Side-chain replacements in an antibody Fv modelled against an HPr domain

The target was an HPr domain-containing protein from Planctomycetota, possibly a single domain of it, with the sequence: MAGSEPKVTRTVVVNNCEGVHARAATLIAELVRRFDSRVKLANHSDRVEGTDVLQILSLGAAQGEELVIEATGHDAEKVLEALARLFADSFAEN

The starting binder was an antibody Fv with these heavy and light variable domains: VH: QVQLVESGGGLIQPGGSLRLSCAASGFTFSSYHMSWVRQAPGKGLEWVSVILTNGNTYYADSVKGRFTISRDNSKNTLYLQMNSLRAEDTAVYYCARLGKKGYSFEYWGQGTLVTVSS VL: QSALTQPPSASGSPGQSVTISCTGTSSDIGGYDSVSWYQQHPGKAPKLMIYEVSKRPSGVPDRFSGSKSGNTASLTVSGLQAEDEADYYCSSFDSTNVRFVFGGGTKLTVL

Folding the sequences together gives this model.
């Protein structure tokens, strides 16, 4: 469709030992909210809204798991890069 | 079409235990987060607990360590195990289904009364 | 546990509009658009009237509308009818503490 915003994706790895728990999910949702793009996180079985802490928690993403981050909107590449850094930094945890 | 029917309420002494059940029908139970919300007589609504589709649980501070939410997806049933009951736990307990989007309690049961009294 | 602040009562005459406020914090109402409103008639279970701040479920008349500004959400009931007399509760998700919070409720009287 003419005028559609681009959809971009990126794969990230959950590196922190506790996985995507409550603090991590909140950090993801808060970061995504700062951008205009619509963001989803997906594993092999589920696809959830990146602004919804409860949906993110329901992924049950553990250390070592891969997630696909999908973004659609004018700042989609920027939000994906910010999220990739957040995951790479292990949500400032070990 | 969506129905939530609570049961298991009654009169119990302080320190006692009680298990509430919520029978669900009319929807794919395993696809929804489920919650308990309570209302003391003449008072407002108080969130108690939520269980997510993956089984993760979260609780209000007032019930942590005493209450356990659980679900059995094969029986379309939500549970609330209440231990170490106190007078302030006296309330109507509602079973509620959360919406798939947002943070709303879309459907509610009729409630079951728990009275904790000496 | 924190409650959202609502006025204990509100009133209006048939056909008029009334607005009920709900004030929280930056961690709940001021955060993600998680505000919902519930109507409760005596002896009945609550009914969802508004979700995601301003959206109406199917079957809820458009005279019910919601909004928020900063840490305060508002429910506006226009064209008041006798059946609108009920208790109204706001709710929000507190993302910092991973919990739901409710307001104390507002008894709406239709004069």
């Amino acid at each position: 469709m003419a005028g559609s915003e681009p959809k971009v994706t990126r794969t990230v790895v959950v590196n922190n030992c506790e996985g995507v728990h409550a603090r991590a999910a909140t950090l993801i949702a808060e970061l995504v909210r700062r951008f205009d793009s619509r963001v989803k996180l997906a594993n092999h079985s589920d696809r959830v809204e990146g602004t919804d802490v409860l949906q993110i928690l329901s992924l049950g993403a553990a250390q070592g798991e891969e997630l696909v981050i999908e973004a659609t909107g004018h700042d989609a590449e920027k939000v994906l890069e910010a999220l990739a850094r957040l995951f790479a930094d292990s949500f400032a945890e070990n | 079409q969506v129905q939530l029917v609570e049961s298991g309420g009654g009169l119990i002494q302080p320190g006692g235990s009680l298990r509430l059940s919520c029978a669900a029908s009319g929807f794919t139970f395993s696809s929804y987060h489920m919650s308990w919300v309570r209302q003391a007589p003449g008072k407002g609504l108080e969130w108690v607990s939520v269980i997510l589709t993956n089984g993760n649980t979260y609780y209000a501070d007032s019930v942590k360590g005493r209450f356990t939410i659980s679900r059995d997806n094969s029986k379309n049933t939500l549970y609330l195990q209440m231990n170490s009951l106190r007078a302030e736990d006296t309330a109507v307990y509602y079973c509620a289904r959360l919406g798939k989007k947002g943070y709303s309690f879309e459907y509610w049961g009729q409630g079951t009364l728990v009275t904790v009294s000496s | 546990q924190s409650a959202l602040t609502q006025p204990p009562s509100a009133s209006g005459s048939p056909g008029q509009s009334v607005t009920i406020s709900c004030t929280g914090t930056s961690s709940d109402i001021g955060g993600y658009d998680s505000v919902s409103w519930y109507q409760q008639h005596p002896g009945k279970a609550p009914k969802l009237m508004i979700y995601e701040v301003s959206k109406r479920p199917s079957g809820v008349p458009d005279r019910f509308s919601g909004s928020k500004s900063g840490n305060t959400a508002s429910l506006t009931v226009s064209g008041l009818q006798a059946e609108d007399e009920a208790d109204y509760y706001c709710s929000s998700f507190d993302s910092t503490n991973v919990r739901f919070v409710f307001g104390g409720g507002t008894k709406l009287t239709v004069l």

Residues are numbered sequentially along each chain, with no antibody numbering scheme. Binder residues are labelled heavy or light, and all others belong to the target. Every structure and binding effect described here was computed, and none was measured.

The site comprised a helical stretch of the target from A22 to R33 and a second region from T51 to G60, where loops flank a short helix. In the starting model, the heavy chain and light CDR3 met the short helix at V53, L54, L57 and S58, while the light chain also reached A22, T26 and R33. Each mutant was made from the best design so far, called the baseline, and compared with it.

The first replacement was heavy L52E, in CDR2, where the leucine lay against target L54, L57 and S58. The mutant was predicted to underperform the baseline by a wide margin. No reliable bound arrangement emerged, so the glutamate's contacts were unknown. A carboxylate pressed against two leucines would give up water without gaining a partner, which probably explains the loss.

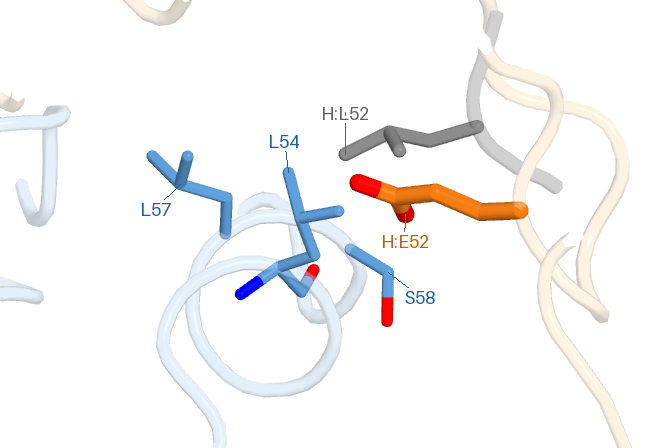
Heavy L52E beside target L54, L57 and S58, with the old side chain gray, the new one orange and target residues blue, as in all the close-ups. Dashes in these pictures mark polar contacts in a single prediction; the text goes by what most predictions agree on, which may be fewer bonds.

Light F100K exchanged a CDR3 phenylalanine that rested on target L54 for lysine. The computed verdict was a loss, and the complex could not be placed with confidence. Lysine has a long hydrocarbon stem, but its flexibility and charged tip likely made it a poor substitute for a flat ring beside a leucine.

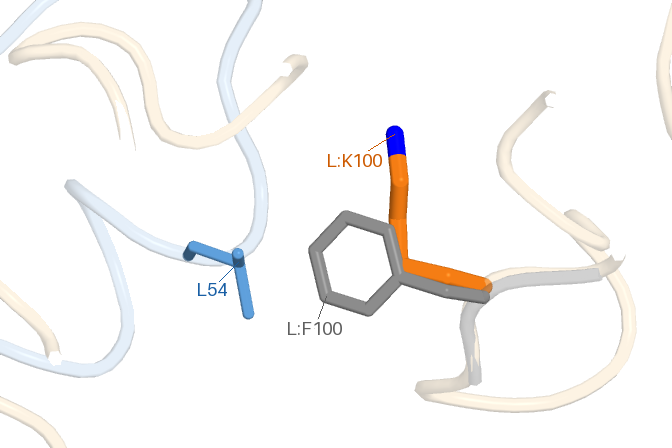
Light F100K near target L54, with the mutant laid onto the baseline pose.

Heavy L52Y and light F100R were then combined, changing the leucine that touched target L54, L57 and S58 and the phenylalanine that touched L54. In their presence, predicted binding appeared greatly diminished, and the pose was uncertain. Tyrosine may have been too bulky, and arginine brought charge to a nonpolar contact, but their shares of the damage could not be separated.

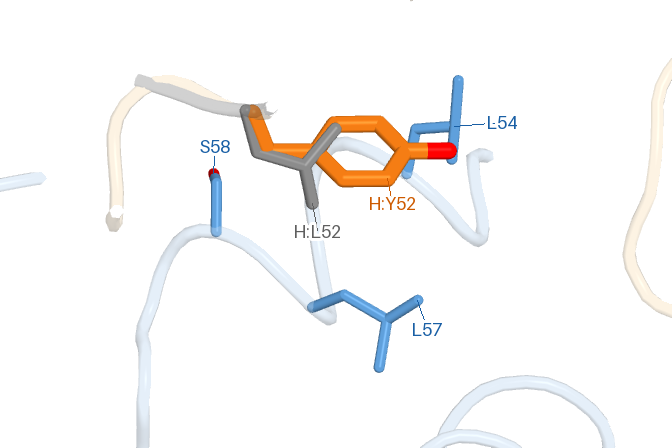
Heavy L52Y with target L54, L57 and S58, the mutant superimposed on the baseline pose.

Another pair joined heavy L52R, at the same leucine contact, with light Y32F, in CDR1, where the tyrosine only grazed target R33 and T51. This mutant was predicted to engage the target far less strongly than the baseline did. It yielded no dependable pose. Given the result with glutamate, a charge at heavy position 52 was a plausible cause, although this mutant isolated neither replacement.

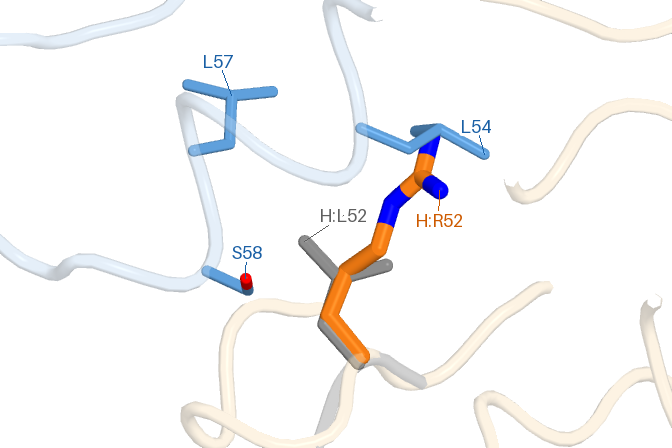
Heavy L52R by target L54, L57 and S58, with the mutant overlaid on the baseline pose.

Heavy L52M put a flexible, nonpolar side chain in place of the leucine lying on target L54, L57 and S58. The binder underperformed the baseline in the calculation, though less severely than with glutamate, and its pose remained unresolved. Hydrophobicity alone was evidently insufficient, which suggested that leucine's compact, branched shape also mattered.

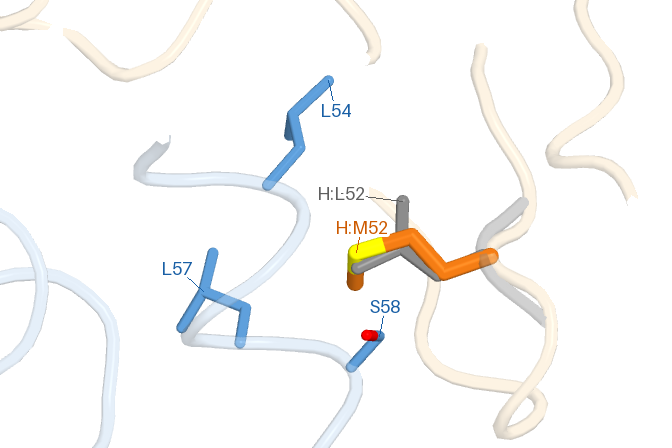
Heavy L52M and target L54, L57 and S58, with the mutant placed on the baseline pose.

Heavy Y103K replaced a CDR3 tyrosine that leaned on target D52 and L54 and formed a hydrogen bond to the backbone of V53. The prediction came out as a loss, with no trustworthy model of the complex. Lysine might in principle have paired with D52, but that possibility apparently did not make up for a ring that both covered surface and held a hydroxyl in position.

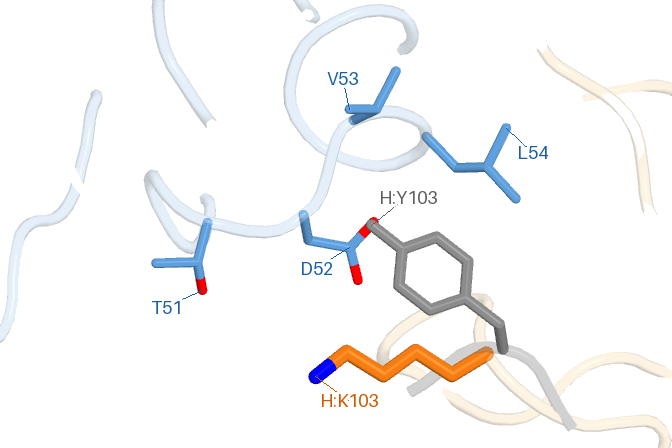
Heavy Y103K near target T51, D52, V53 and L54, the mutant laid onto the baseline pose.

Heavy N54Y came together with light G31Q. The CDR2 asparagine sat against target S58 and hydrogen-bonded to its backbone, while the CDR1 glycine used its own backbone to bond to target R33. With both replacements present, modelled binding appeared diminished, and no convincing pose was found. Tyrosine may have been too long to keep the asparagine's bond, or glutamine may have strained a loop shape that needed glycine.

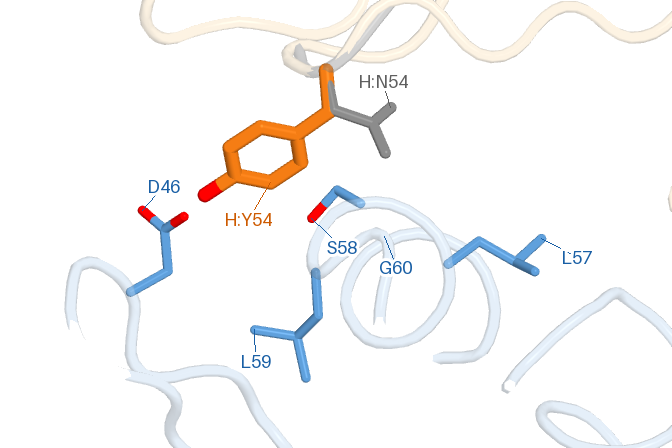
Heavy N54Y with target D46, L57, S58, L59 and G60, the mutant superimposed on the baseline pose.

Heavy Y58R and light Y32H changed two tyrosines on the fringe, the first brushing target L57 and the second R33 and T51. The mutant was expected to engage the target about as strongly as the baseline did, and the baseline was retained. The pose moved, with the histidine settling on target A22 and the arginine finding no stable partner. Heavy L52 lost its contact with S58, and the hydrogen bonds from heavy N54 to S58 and heavy K100 to Q55 disappeared. The even result may have concealed offsetting effects.

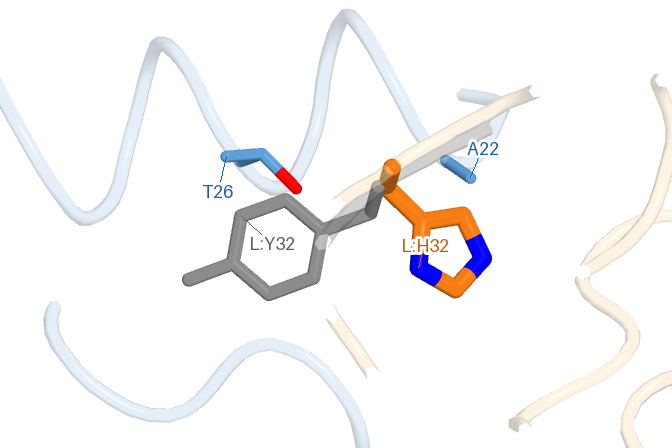
Light Y32H near target A22 and T26, with the old binder laid onto the new pose.

Light S95K lengthened a CDR3 residue whose backbone was hydrogen-bonded to target T26. The binder was predicted to perform like the baseline, and the replacement was not kept. The backbone bond survived, and the lysine lay along target E30 and formed a salt bridge with it. Such ion pairs often yield little at a protein surface, where both charges are already well hydrated, and that may have applied here.

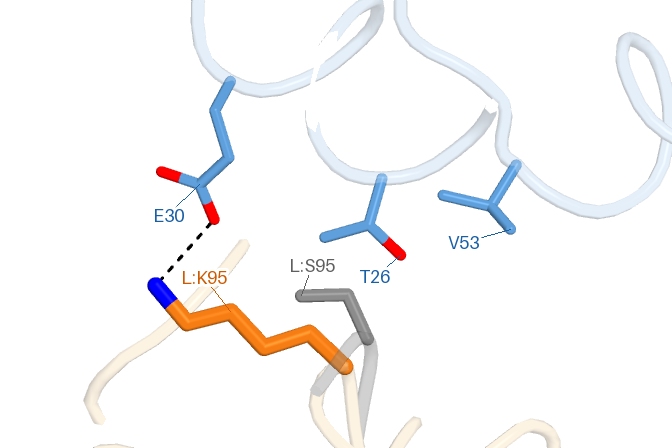
Light S95K beside target T26, E30 and V53.

Heavy K101R altered a CDR3 lysine that formed a salt bridge with target E49 but also lay near the like charge of R38. The computed verdict was neutral, leaving the baseline unchanged. The arginine made only glancing contact with D52 and Q55, and light G31 lost its bond to R33. Giving up an attraction and a repulsion together may have left the balance much as it was.

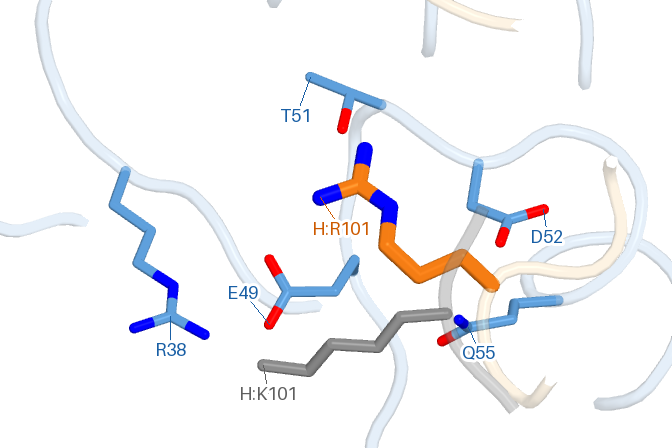
Heavy K101R among target R38, E49, T51, D52 and Q55.

Heavy L98I moved the branch point of a CDR3 side chain that just reached target L54. In its presence, predicted binding appeared unaffected, so leucine stayed. The isoleucine had no consistent contact with the target, suggesting that the original touch had contributed little.

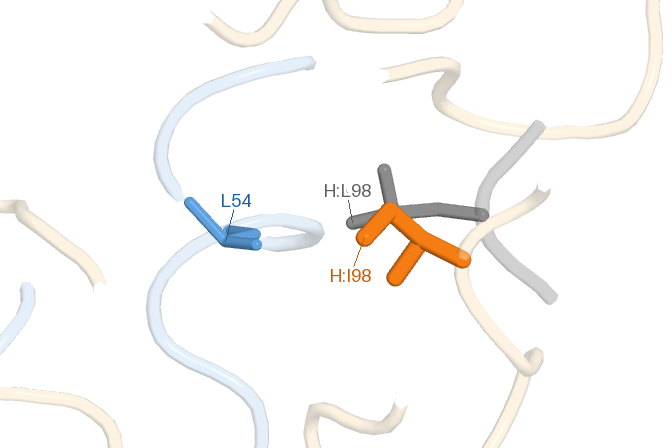
Heavy L98I near target L54.

Heavy H33Y enlarged a CDR1 ring that rested on target L54. The mutant was modelled to engage the target about as strongly as the baseline did, and was set aside. The tyrosine merely skimmed Q55, the binder shifted, heavy L52 came away from L57 and S58, and heavy K100 lost its bond to Q55. These losses did not explain the unchanged outcome.

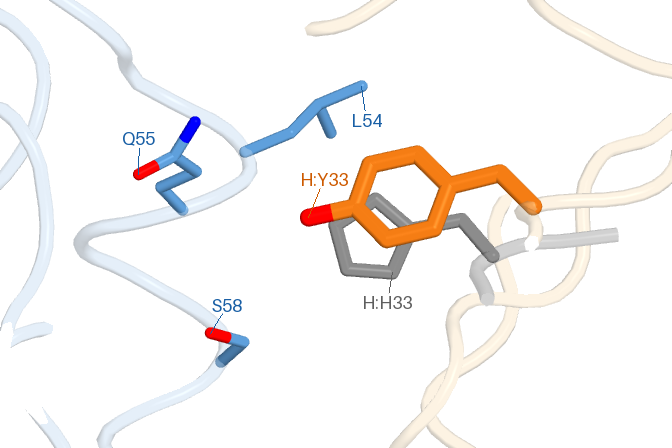
Heavy H33Y with target L54, Q55 and S58.

Heavy L52D was paired with light F93I. The leucine covered target L54, L57 and S58, and the CDR3 phenylalanine covered V53 and L54. The binder was predicted to fall far short of the baseline and had no well-defined pose. Aspartate presumably suffered from the same mismatch as glutamate, while any effect of exchanging the ring for isoleucine remained unknown.

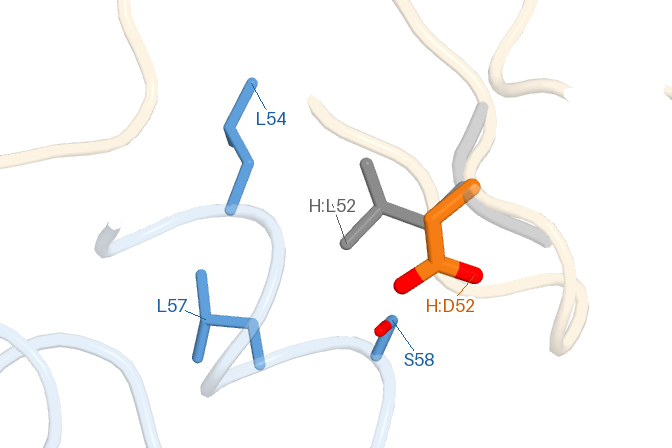
Heavy L52D by target L54, L57 and S58, with the mutant overlaid on the baseline pose.

Light Y32F was next made alone, removing the hydroxyl from the tyrosine that grazed target R33 and T51. The computed verdict was a large gain, and this mutant became the baseline. The phenylalanine nestled against T26, A29, E30, R33 and V53, while light S95 gained a further hydrogen bond to T26 and a contact with V53. Without a polar group to satisfy, the ring could probably settle between the two helical regions, a place that the polar histidine had not taken either. The result also pointed to heavy L52R as the cause of the earlier loss in that pairing.

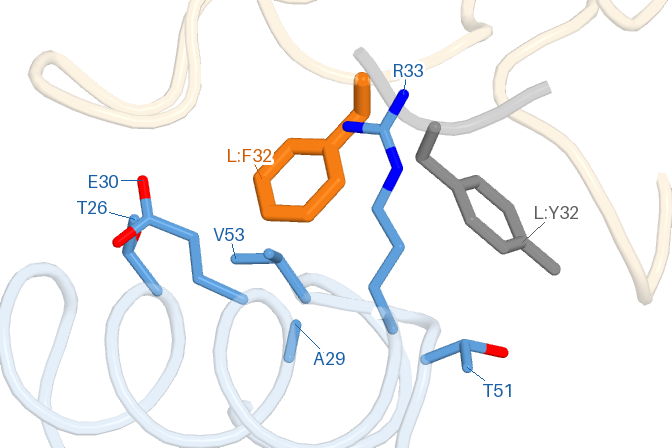
Light Y32F among target T26, A29, E30, R33, T51 and V53.

Heavy Y58R was also made alone, now on the baseline carrying light F32, at the CDR2 tyrosine that brushed target L57. In its presence, predicted binding appeared greatly diminished, and it was dropped. The arginine again found no lasting partner, and the same contacts vanished as before: heavy L52 and N54 with S58, and heavy K100 with Q55. The tyrosine therefore seemed to help seat the heavy chain despite its marginal contact. Light Y32H may have masked this cost earlier, or the earlier baseline may have had less to lose.

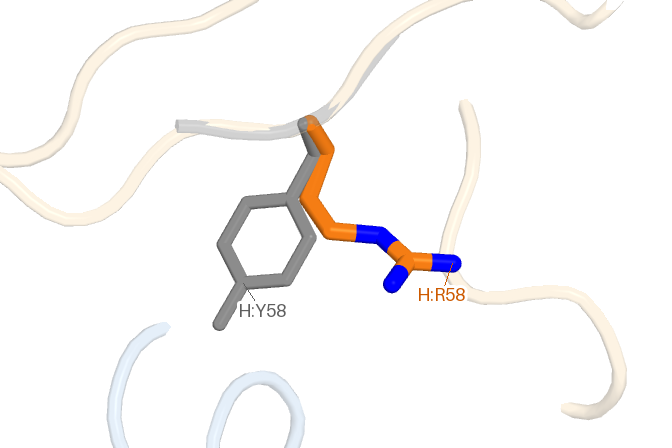
Heavy Y58R, with the old binder laid onto the new pose and no target residue close enough to draw.

Heavy S104T added a methyl group to a CDR3 residue that had no regular contact with the target. The mutant was predicted to engage the target more strongly than the baseline did, and it became the new baseline. The threonine likewise stayed clear of the target. Heavy K101 moved away from both R38 and E49, and light F100 no longer rested on L54. Relief of the repulsion from R38 or a steadier loop might have helped, but the contacts gave no clear explanation.

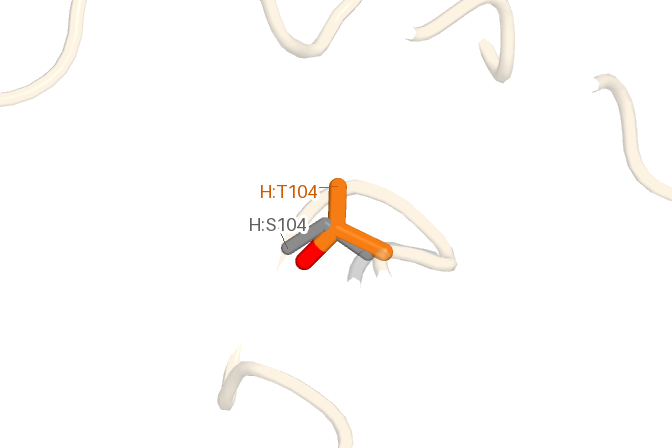
Heavy S104T, with no target residue near enough to be shown.

Light G30K and light T96I were introduced together. The CDR1 glycine had no persistent target contact, and the CDR3 threonine lightly touched target A22 and T26. The binder was predicted to outperform the baseline, and both replacements were kept. The lysine remained out of contact, whereas the isoleucine lay against R23 and T26. Heavy Y103 gained a contact with V53, and light V98 lost one with A22. Isoleucine plausibly suited the hydrocarbon portions of those arginine and threonine side chains, but neither replacement was tested alone.

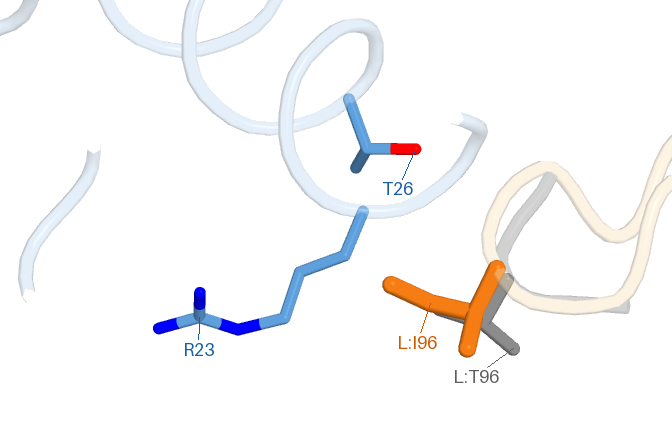
Light T96I beside target R23 and T26.

The best design overall carried heavy S104T with light G30K, Y32F and T96I. It was predicted to bind far better than the starting Fv and had a confidently modelled interface. Its sequence was: VH: QVQLVESGGGLIQPGGSLRLSCAASGFTFSSYHMSWVRQAPGKGLEWVSVILTNGNTYYADSVKGRFTISRDNSKNTLYLQMNSLRAEDTAVYYCARLGKKGYTFEYWGQGTLVTVSS VL: QSALTQPPSASGSPGQSVTISCTGTSSDIKGFDSVSWYQQHPGKAPKLMIYEVSKRPSGVPDRFSGSKSGNTASLTVSGLQAEDEADYYCSSFDSINVRFVFGGGTKLTVL

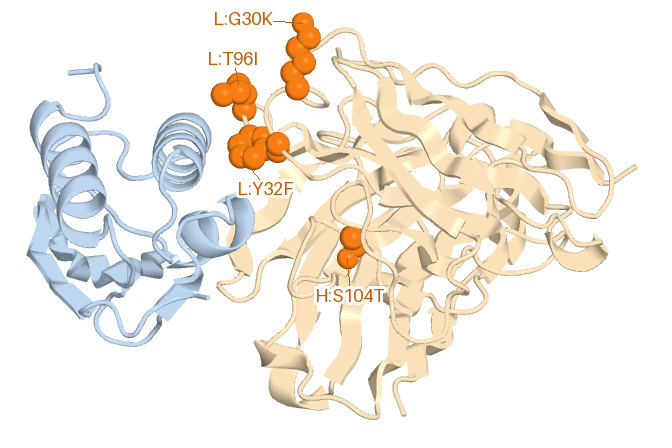
The whole final complex, with the target pale blue, the binder pale orange and the side chains that differ from the start as orange spheres.

The predictions favored a binder that covered target V53, L54 and L57 with well-fitted nonpolar and aromatic side chains. Heavy position 52 was best served by leucine and heavy 103 by tyrosine, with heavy H33 and light F93 and V98 completing the cover. Hydrogen bonds from heavy N54 to S58, heavy K100 to Q55, heavy Y103 to V53 and light S95 to T26 bordered this patch. On the light chain, phenylalanine at 32 gave the largest predicted gain, although its close contacts were not among those defining the final interface, and isoleucine at 96 was favored in company with lysine at 30. Tyrosine at heavy 58 and threonine at heavy 104 were preferred despite little or no direct contact.

The calculations disfavored charged replacements around target L54, at heavy 52 and 103 and light 100, as well as arginine at heavy 58 and even methionine at heavy 52. An extra salt bridge at the rim brought no predicted benefit. Overall, they favored keeping the hydrophobic center intact and adding nonpolar contact along the helix bearing target T26.